# Shaping a Nanobody Interface with ESAT-6

## The starting design

The starting design was a nanobody (VHH) of 125 residues that rested all three of its CDR loops against a helical face of ESAT-6, a type VII secretion system protein from Actinomycetota. Every structure and binding outcome described here was predicted by computation, and none was measured in an assay.

Target sequence: MSELQKLKGTLESISAASKQTGGSLGQFKSKFTGQMGQVRAAIGGSAQRKDQEVIQSLEAASKQVEAAIRALEQAARTASNYGKSL

Starting nanobody: QVQLVESGGGSVQAGGSLRLSCAASGNTDDLLAMGWFRQGPGKEREGVASISVLFDITYYTDSVKGRFTISQDNAKNTIYLQMNSLKPEDTAMYFCAGEVSPRSTSRLSLDYDYWGRGTQVTVSS

Structure prediction before any mutation:
Amino acid sequence: MSELQKLKGTLESISAASKQTGGSLGQFKSKFTGQMGQVRAAIGGSAQRKDQEVIQSLEAASKQVEAAIRALEQAARTASNYGKSL
Amino acid sequence: QVQLVESGGGSVQAGGSLRLSCAASGNTDDLLAMGWFRQGPGKEREGVASISVLFDITYYTDSVKGRFTISQDNAKNTIYLQMNSLKPEDTAMYFCAGEVSPRSTSRLSLDYDYWGRGTQVTVSS
Repeated sequence: MSELQKLKGTLESISAASKQTGGSLGQFKSKFTGQMGQVRAAIGGSAQRKDQEVIQSLEAASKQVEAAIRALEQAARTASNYGKSL
Repeated sequence: QVQLVESGGGSVQAGGSLRLSCAASGNTDDLLAMGWFRQGPGKEREGVASISVLFDITYYTDSVKGRFTISQDNAKNTIYLQMNSLKPEDTAMYFCAGEVSPRSTSRLSLDYDYWGRGTQVTVSS
């Protein structure tokens, strides 16, 4: 098996692993979004500072999860495109 | 270069349903996401729903959650928008869009790279 064929196989494996991880993060994001909705409903528009700090922290975490999903999409595409170019 | 062609628009009474389709052709291997956007009379274009092509993760604007469903058929490079419980406020030109180079973390931002010509949806009371 040529070194080129080995590299091509490795790139396919990286792309597949990135897709699996991305799918898992998508399921987590779905659950997390649901939990955030429940927290917002329980707080009910409270003016208390600590309640607003919790909401803001959860929103910040949600943005980080979305950024990670974006990075994995780009990684999976980059690996796949490189493998196809070989 | 990606070409996007929408279909399925039309007129329907409030409470009715429509299903939109968008077929992508050309260099579709580069697509990361596809989505539906709309522009109502006298309004700015807004995101409606989008889908991550690789991960099948869906995103919706709040006003359509529970009523609209985005889906894809990867073998046909086609996305769909099932629109149920339609309201007069949903009247708009609906555009399909494709993303190859994300510039925002928002999946419903207007910075998609390719756009279709649109299909009209009209909901009468």

Residues are numbered sequentially along each chain, without an antibody numbering scheme. In CDR1, D29 formed a salt bridge with target K84, D30 made a backbone hydrogen bond with target R77, and L32 lay against target E73 and R77. In CDR2, S52 hydrogen-bonded to target E73 and Y59 to target E66, while F55 and I57 covered the surface around target G22, G26 and I69.

CDR3 gathered around target R70, which paired with binder E99, touched binder P102, and made backbone hydrogen bonds with binder S104 and S106. Binder V100 had a backbone hydrogen bond with target R77, and binder R107 formed salt bridges with target E66 and E73.

Each variant was made from the best design so far, called the reference, and compared with it. The starting design was the first reference.

## CDR3 and CDR2 around target R70 and E73

With R107->Y in CDR3, predicted binding suffered. The arginine had lain along target R70, despite their like charges, while pairing with target E66 and E73. The tyrosine variant could not be placed reliably on the target. A neutral ring cannot form those salt bridges, which probably contributed to the loss.

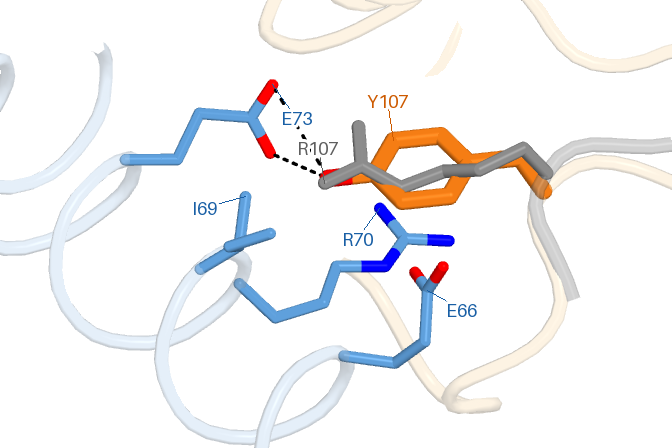
R107->Y, with the old side chain in gray, the new one in orange, and target E66, I69, R70 and E73 in blue. In every panel, a dashed line is a polar contact in that particular model; a bond that most other predictions lack is treated as absent in the text.

Given E99->V, also in CDR3, binding was expected to be essentially unaltered. The salt bridge with target R70 disappeared and valine found no lasting contact, although binder D30 gained a hydrogen bond to target N81. The bridge was apparently either dispensable or compensated for. The reference kept E99.

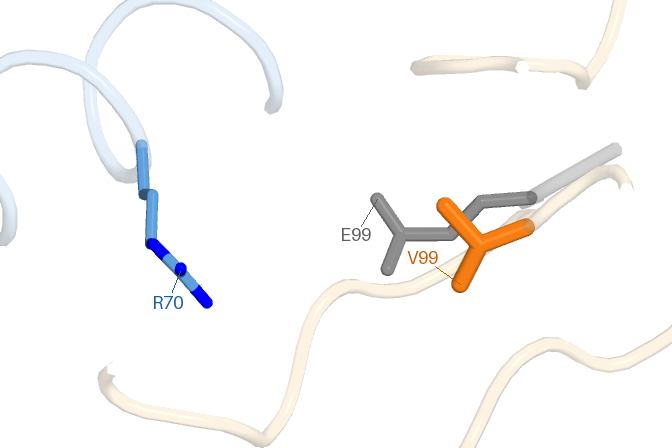
E99->V beside target R70.

For S52->Y in CDR2, the computed verdict was a large loss. Serine had hydrogen-bonded to target E73, and with tyrosine no dependable arrangement of the complex emerged. Both side chains carry a hydroxyl, but tyrosine holds it at the far end of a bulky ring, for which there may have been no room.

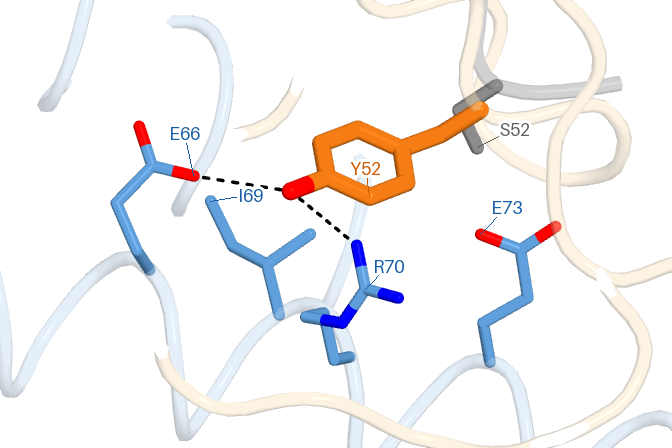
S52->Y with target E66, I69, R70 and E73.

## CDR2 beside target A76

After L54->W, binding to the target improved, at least in prediction. Leucine had only grazed target K19, E73, A76 and R77. Tryptophan settled against target A76, R77 and S80, and binder L32 added contact with target Q74. The broad indole ring plausibly filled space that leucine had left open, since it can lie against both an alanine methyl group and the long side chain of arginine. This variant became the reference.

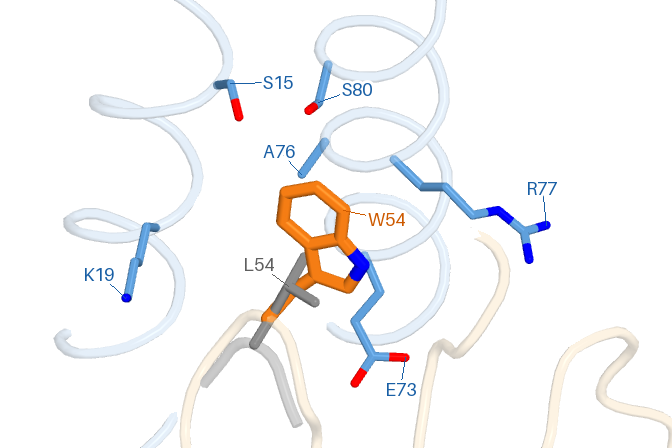
L54->W among target K19, E73, A76, R77 and S80.

## CDR3 and CDR1 on either side of target E73

As for R107->Q, modelled binding suffered badly. Arginine's salt bridges with target E66 and E73 gave way to a complex too uncertain to interpret. Glutamine is polar and can donate hydrogen bonds, but it is shorter and uncharged, so polarity alone seemed insufficient at this CDR3 position.

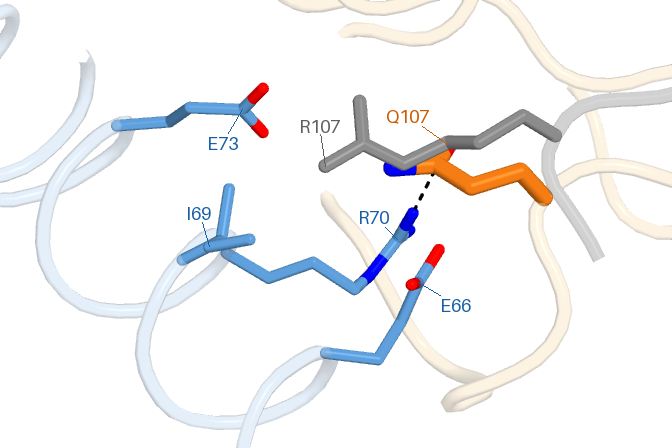
R107->Q with target E66, I69, R70 and E73.

Given L32->S in CDR1, the expectation was greatly diminished binding. Leucine had rested against target E73, Q74 and R77, whereas the serine variant had no well-defined position on the target. Those target residues have polar tips but hydrocarbon stems, which a leucine can cover. Serine was probably too small and polar to do the same.

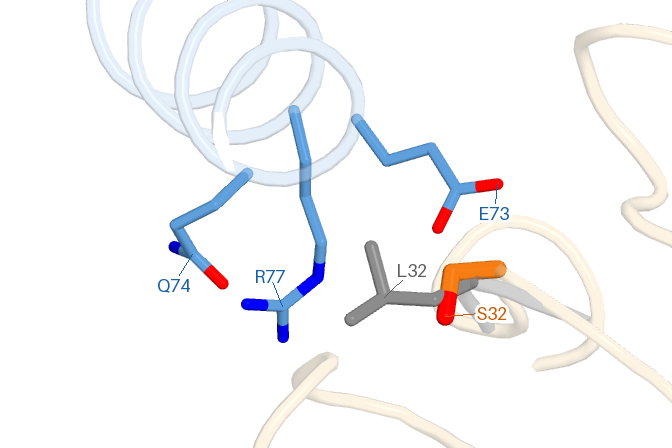
L32->S facing target E73, Q74 and R77.

## CDR2 over target G22

The predicted verdict on F55->G was a heavy loss. The phenyl ring had spanned target S18, K19 and G22 on one helical stretch and target I69, L72 and E73 on another. No trustworthy placement was found with glycine. Removing the side chain presumably emptied this patch, and it may also have made the loop more flexible.

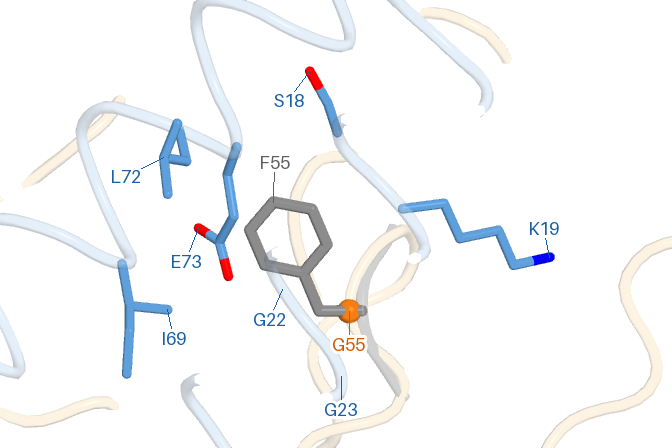
F55->G, laid onto the reference's pose, with target S18, K19, G22, I69, L72 and E73.

After F55->V, binding to the target was predicted to improve. Valine kept contact only with target G22 and E73, a smaller footprint than the ring's, so the contacts alone did not explain the gain. Together with the glycine result, this suggested that the position needed some hydrophobic side chain, and that a compact one fitted better, perhaps because the large W54 now sat next door. V55 joined W54 in the reference.

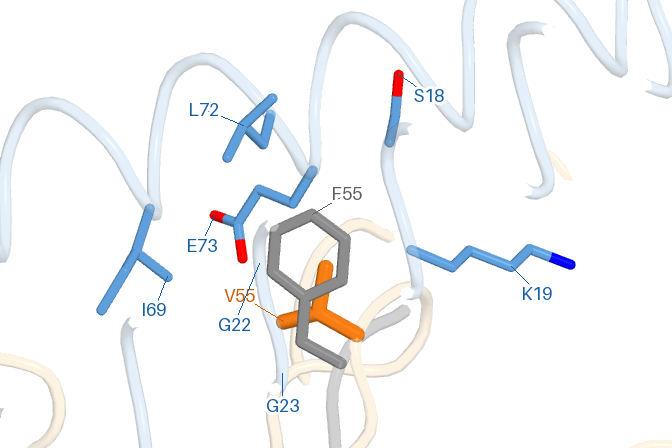
F55->V with target S18, K19, G22, I69, L72 and E73.

## The charged patch from target E66 to Q74

With R107->K, computed binding suffered severely. Lysine preserved the positive charge that had paired with target E66 and E73, yet the variant could not be positioned with any certainty. Arginine reaches farther, and its flat guanidinium group donates hydrogen bonds in several directions. That geometry appeared to matter in addition to the charge.

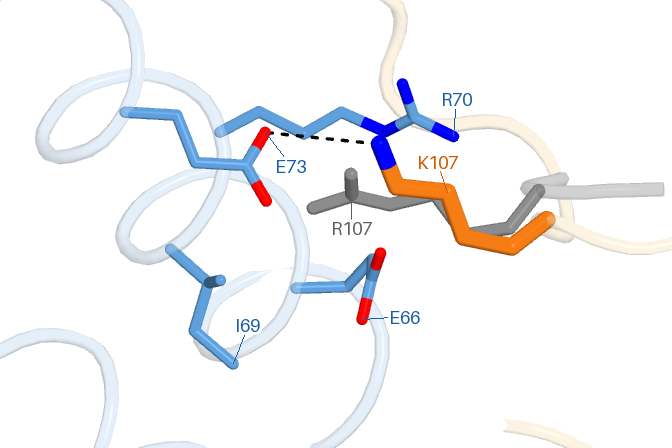
R107->K near target E66, I69, R70 and E73.

Given E99->D, much weaker binding was expected. Glutamate had paired with target R70 while lying near the like charge of target E73. The shorter aspartate held no consistent contact, and binder L32 lost its contact with target Q74. Because valine had been tolerated here in an earlier reference, the missing bridge was unlikely to be the whole cause. A charge stranded without its partner may have cost more than no charge at all.

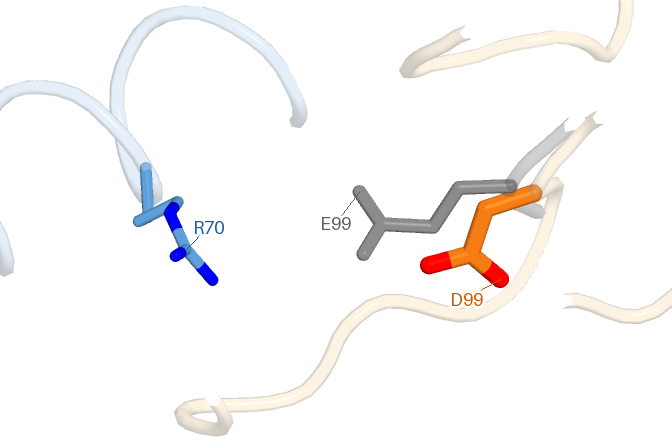
E99->D beside target R70.

For P102->W in CDR3, the modelled verdict was a large loss. Proline had sat against target R70, and the tryptophan variant yielded no credible bound structure. Proline restricts the backbone, so the substitution may have disturbed the shape of the loop as well as adding bulk.

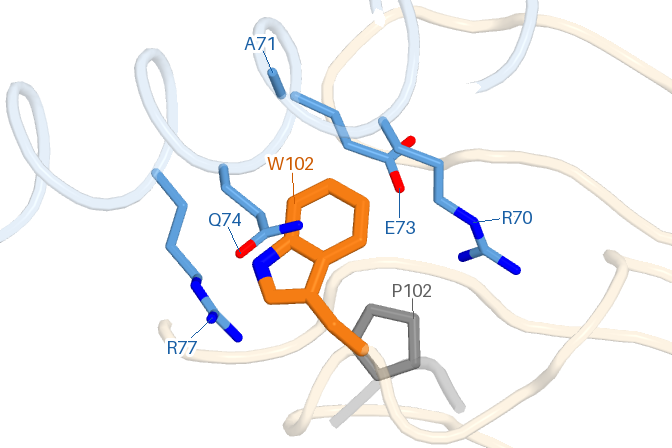
P102->W, laid onto the reference's pose, with target R70, A71, E73, Q74 and R77.

After S52->Y, this time in the presence of W54 and V55, predicted binding was sharply reduced. Serine had still been bonded to target E73, and tyrosine again left the complex unresolved. The changes nearby in CDR2 had apparently opened no space for a ring.

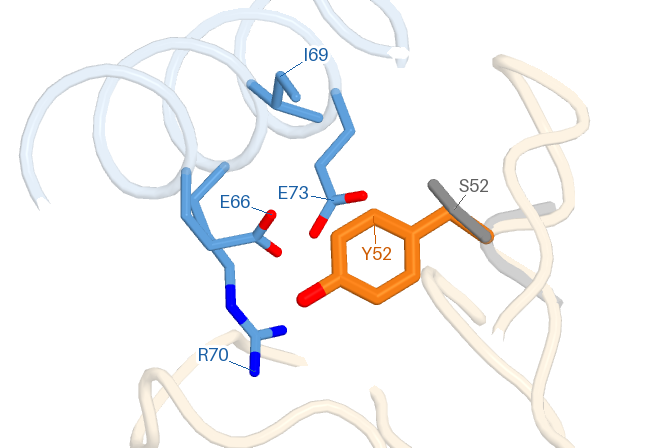
S52->Y, laid onto the reference's pose, with target E66, I69, R70 and E73.

In the case of R107->L, modelled binding suffered greatly. Leucine still lay against target R70, and the close approach of like charges was gone, but so were the salt bridges with target E66 and E73. Nonpolar contact seemed a poor exchange for arginine's pairing with these acids.

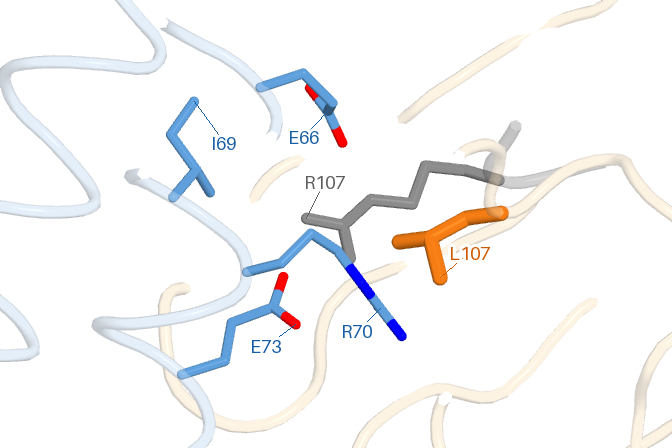
R107->L with target E66, I69, R70 and E73.

Given P102->E, binding was expected to fall steeply. An acid might seem a natural partner for target R70, against which proline had rested, but glutamate merely brushed that residue and target Q74 and formed no salt bridge. Since an aromatic and an acidic replacement had both fared poorly, proline's compact, rigid ring was the likely asset.

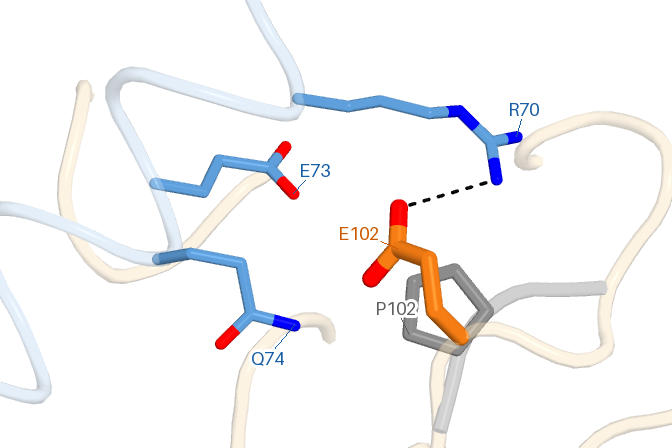
P102->E near target R70, E73 and Q74.

## CDR1 along target R77

The computed verdict on L32->F was a major loss. Phenylalanine touched target E73, Q74 and R77, just as leucine had, but the surrounding contacts shifted. The backbone hydrogen bond of binder D29 moved from target N81 to R77, and binder D30 exchanged its backbone hydrogen bond with target R77 for a salt bridge. Binder W54 lost contact with target K19, while binder I57 gained contact with target G22. The larger ring may have nudged the interface into a less favorable fit. With serine also disfavored, leucine's intermediate size appeared to suit the site.

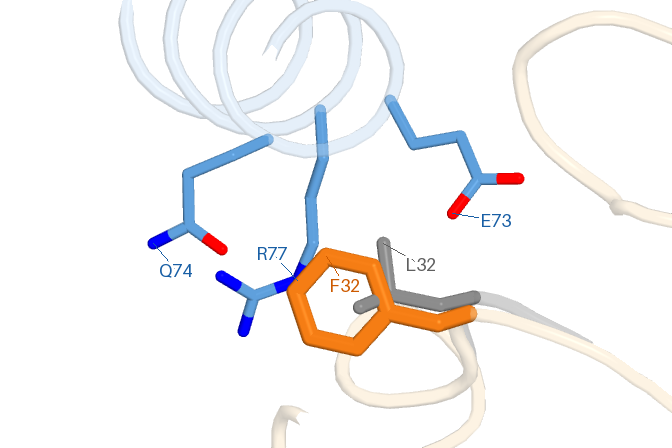
L32->F facing target E73, Q74 and R77.

After D30->F, binding to the target was much reduced in the prediction. D30 had made a backbone hydrogen bond with target R77, and the variant's placement was too uncertain to show what became of it. A backbone contact does not readily explain a side-chain preference. Possibly aspartate supported the loop's shape, or its charge suited the nearby arginine.

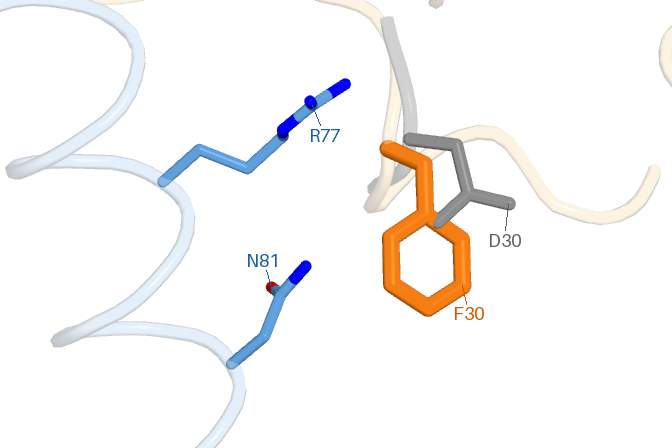
D30->F, laid onto the reference's pose, with target R77 and N81.

## CDR2 against target E73

With S52->G, predicted binding improved. The hydrogen bond to target E73 was lost, leaving only a glancing contact, and binder I57 no longer touched target I69, so the contacts did not account for the gain. A cramped site would fit both this result and those for tyrosine, as would a backbone conformation that glycine adopts more easily. G52 was carried into the reference alongside W54 and V55.

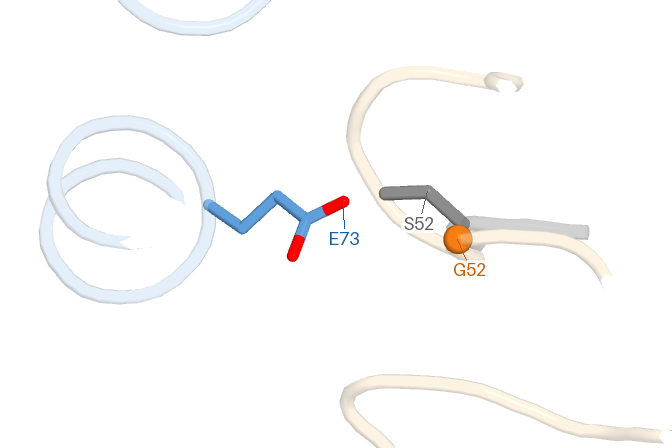
S52->G beside target E73.

## CDR3 near target R70 and CDR1 near target K84

Given S104->N in CDR3, binding was expected to stay about the same. In this reference serine only skimmed target R70, and asparagine did likewise. Exchanging one small polar side chain for another probably mattered little at so light a contact, and S104 was retained.

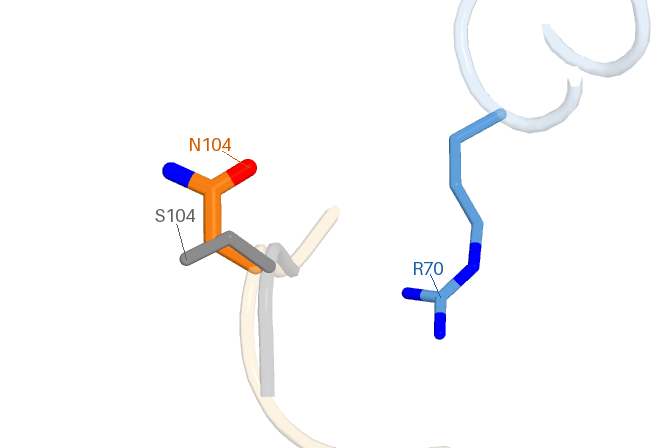
S104->N beside target R70.

For D29->S in CDR1, the predicted verdict was roughly neutral. Serine gave up the salt bridge with target K84 but kept the backbone hydrogen bond with target N81. Ion pairs at the rim of an interface often contribute little because water competes for both partners, and that may have applied here. The reference kept D29.

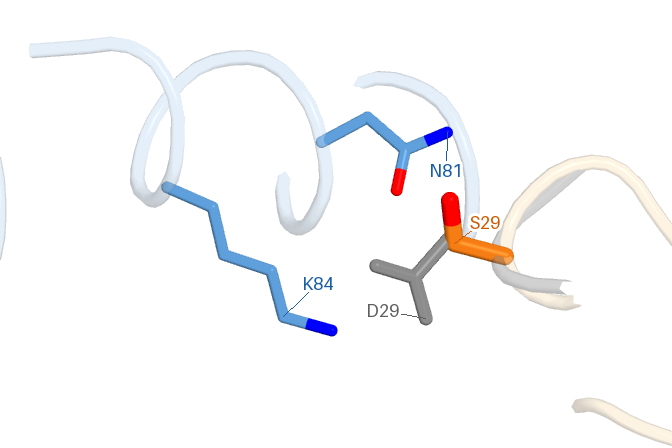
D29->S with target N81 and K84.

## The whole interface

The best design was S52->G/L54->W/F55->V, with all of its substitutions in CDR2. It was predicted to bind far better than the starting nanobody, and its interface was modelled with confidence.

Final nanobody: QVQLVESGGGSVQAGGSLRLSCAASGNTDDLLAMGWFRQGPGKEREGVASIGVWVDITYYTDSVKGRFTISQDNAKNTIYLQMNSLKPEDTAMYFCAGEVSPRSTSRLSLDYDYWGRGTQVTVSS

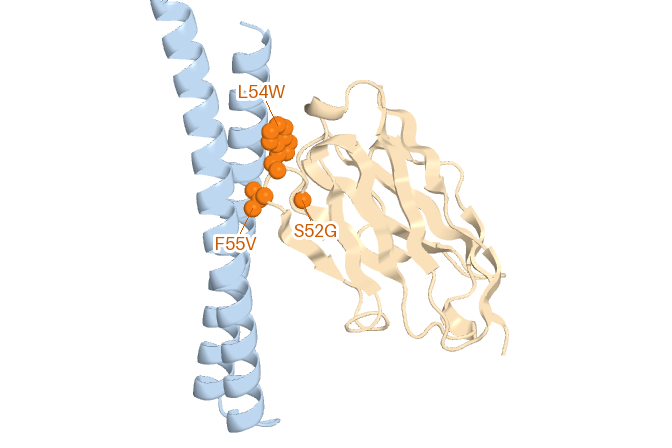
The whole final complex, with the target in pale blue, the binder in pale orange, and the side chains that differ from the start as orange spheres.

The predictions favored a binder that met the charged patch around target R70 and E73 with arginine at position 107. In the final design this arginine lay against target R70 and paired with target E73, while binder Y59 hydrogen-bonded to target E66. Tyrosine, glutamine, leucine and even lysine were poor replacements for it. The predictions also favored the binder's rigid P102, its medium-sized hydrophobic L32 against target E73, Q74 and R77, and its D30 beside target R77.

In CDR2, the preference was for size matched to each site: glycine at 52, a broad aromatic ring at 54 against target K19, A76, R77 and S80, and a compact hydrophobic side chain at 55 over target G22. The changes to avoid in the binder were aromatic rings at 30, 32, 52 or 102, serine at 32, glycine at 55, aspartate at 99 and glutamate at 102. Serine at 29, valine at 99 and asparagine at 104 were each tolerated. Apart from the pairing made by binder R107, the predictions appeared to favor a close fit of shape over the preservation of every salt bridge and hydrogen bond.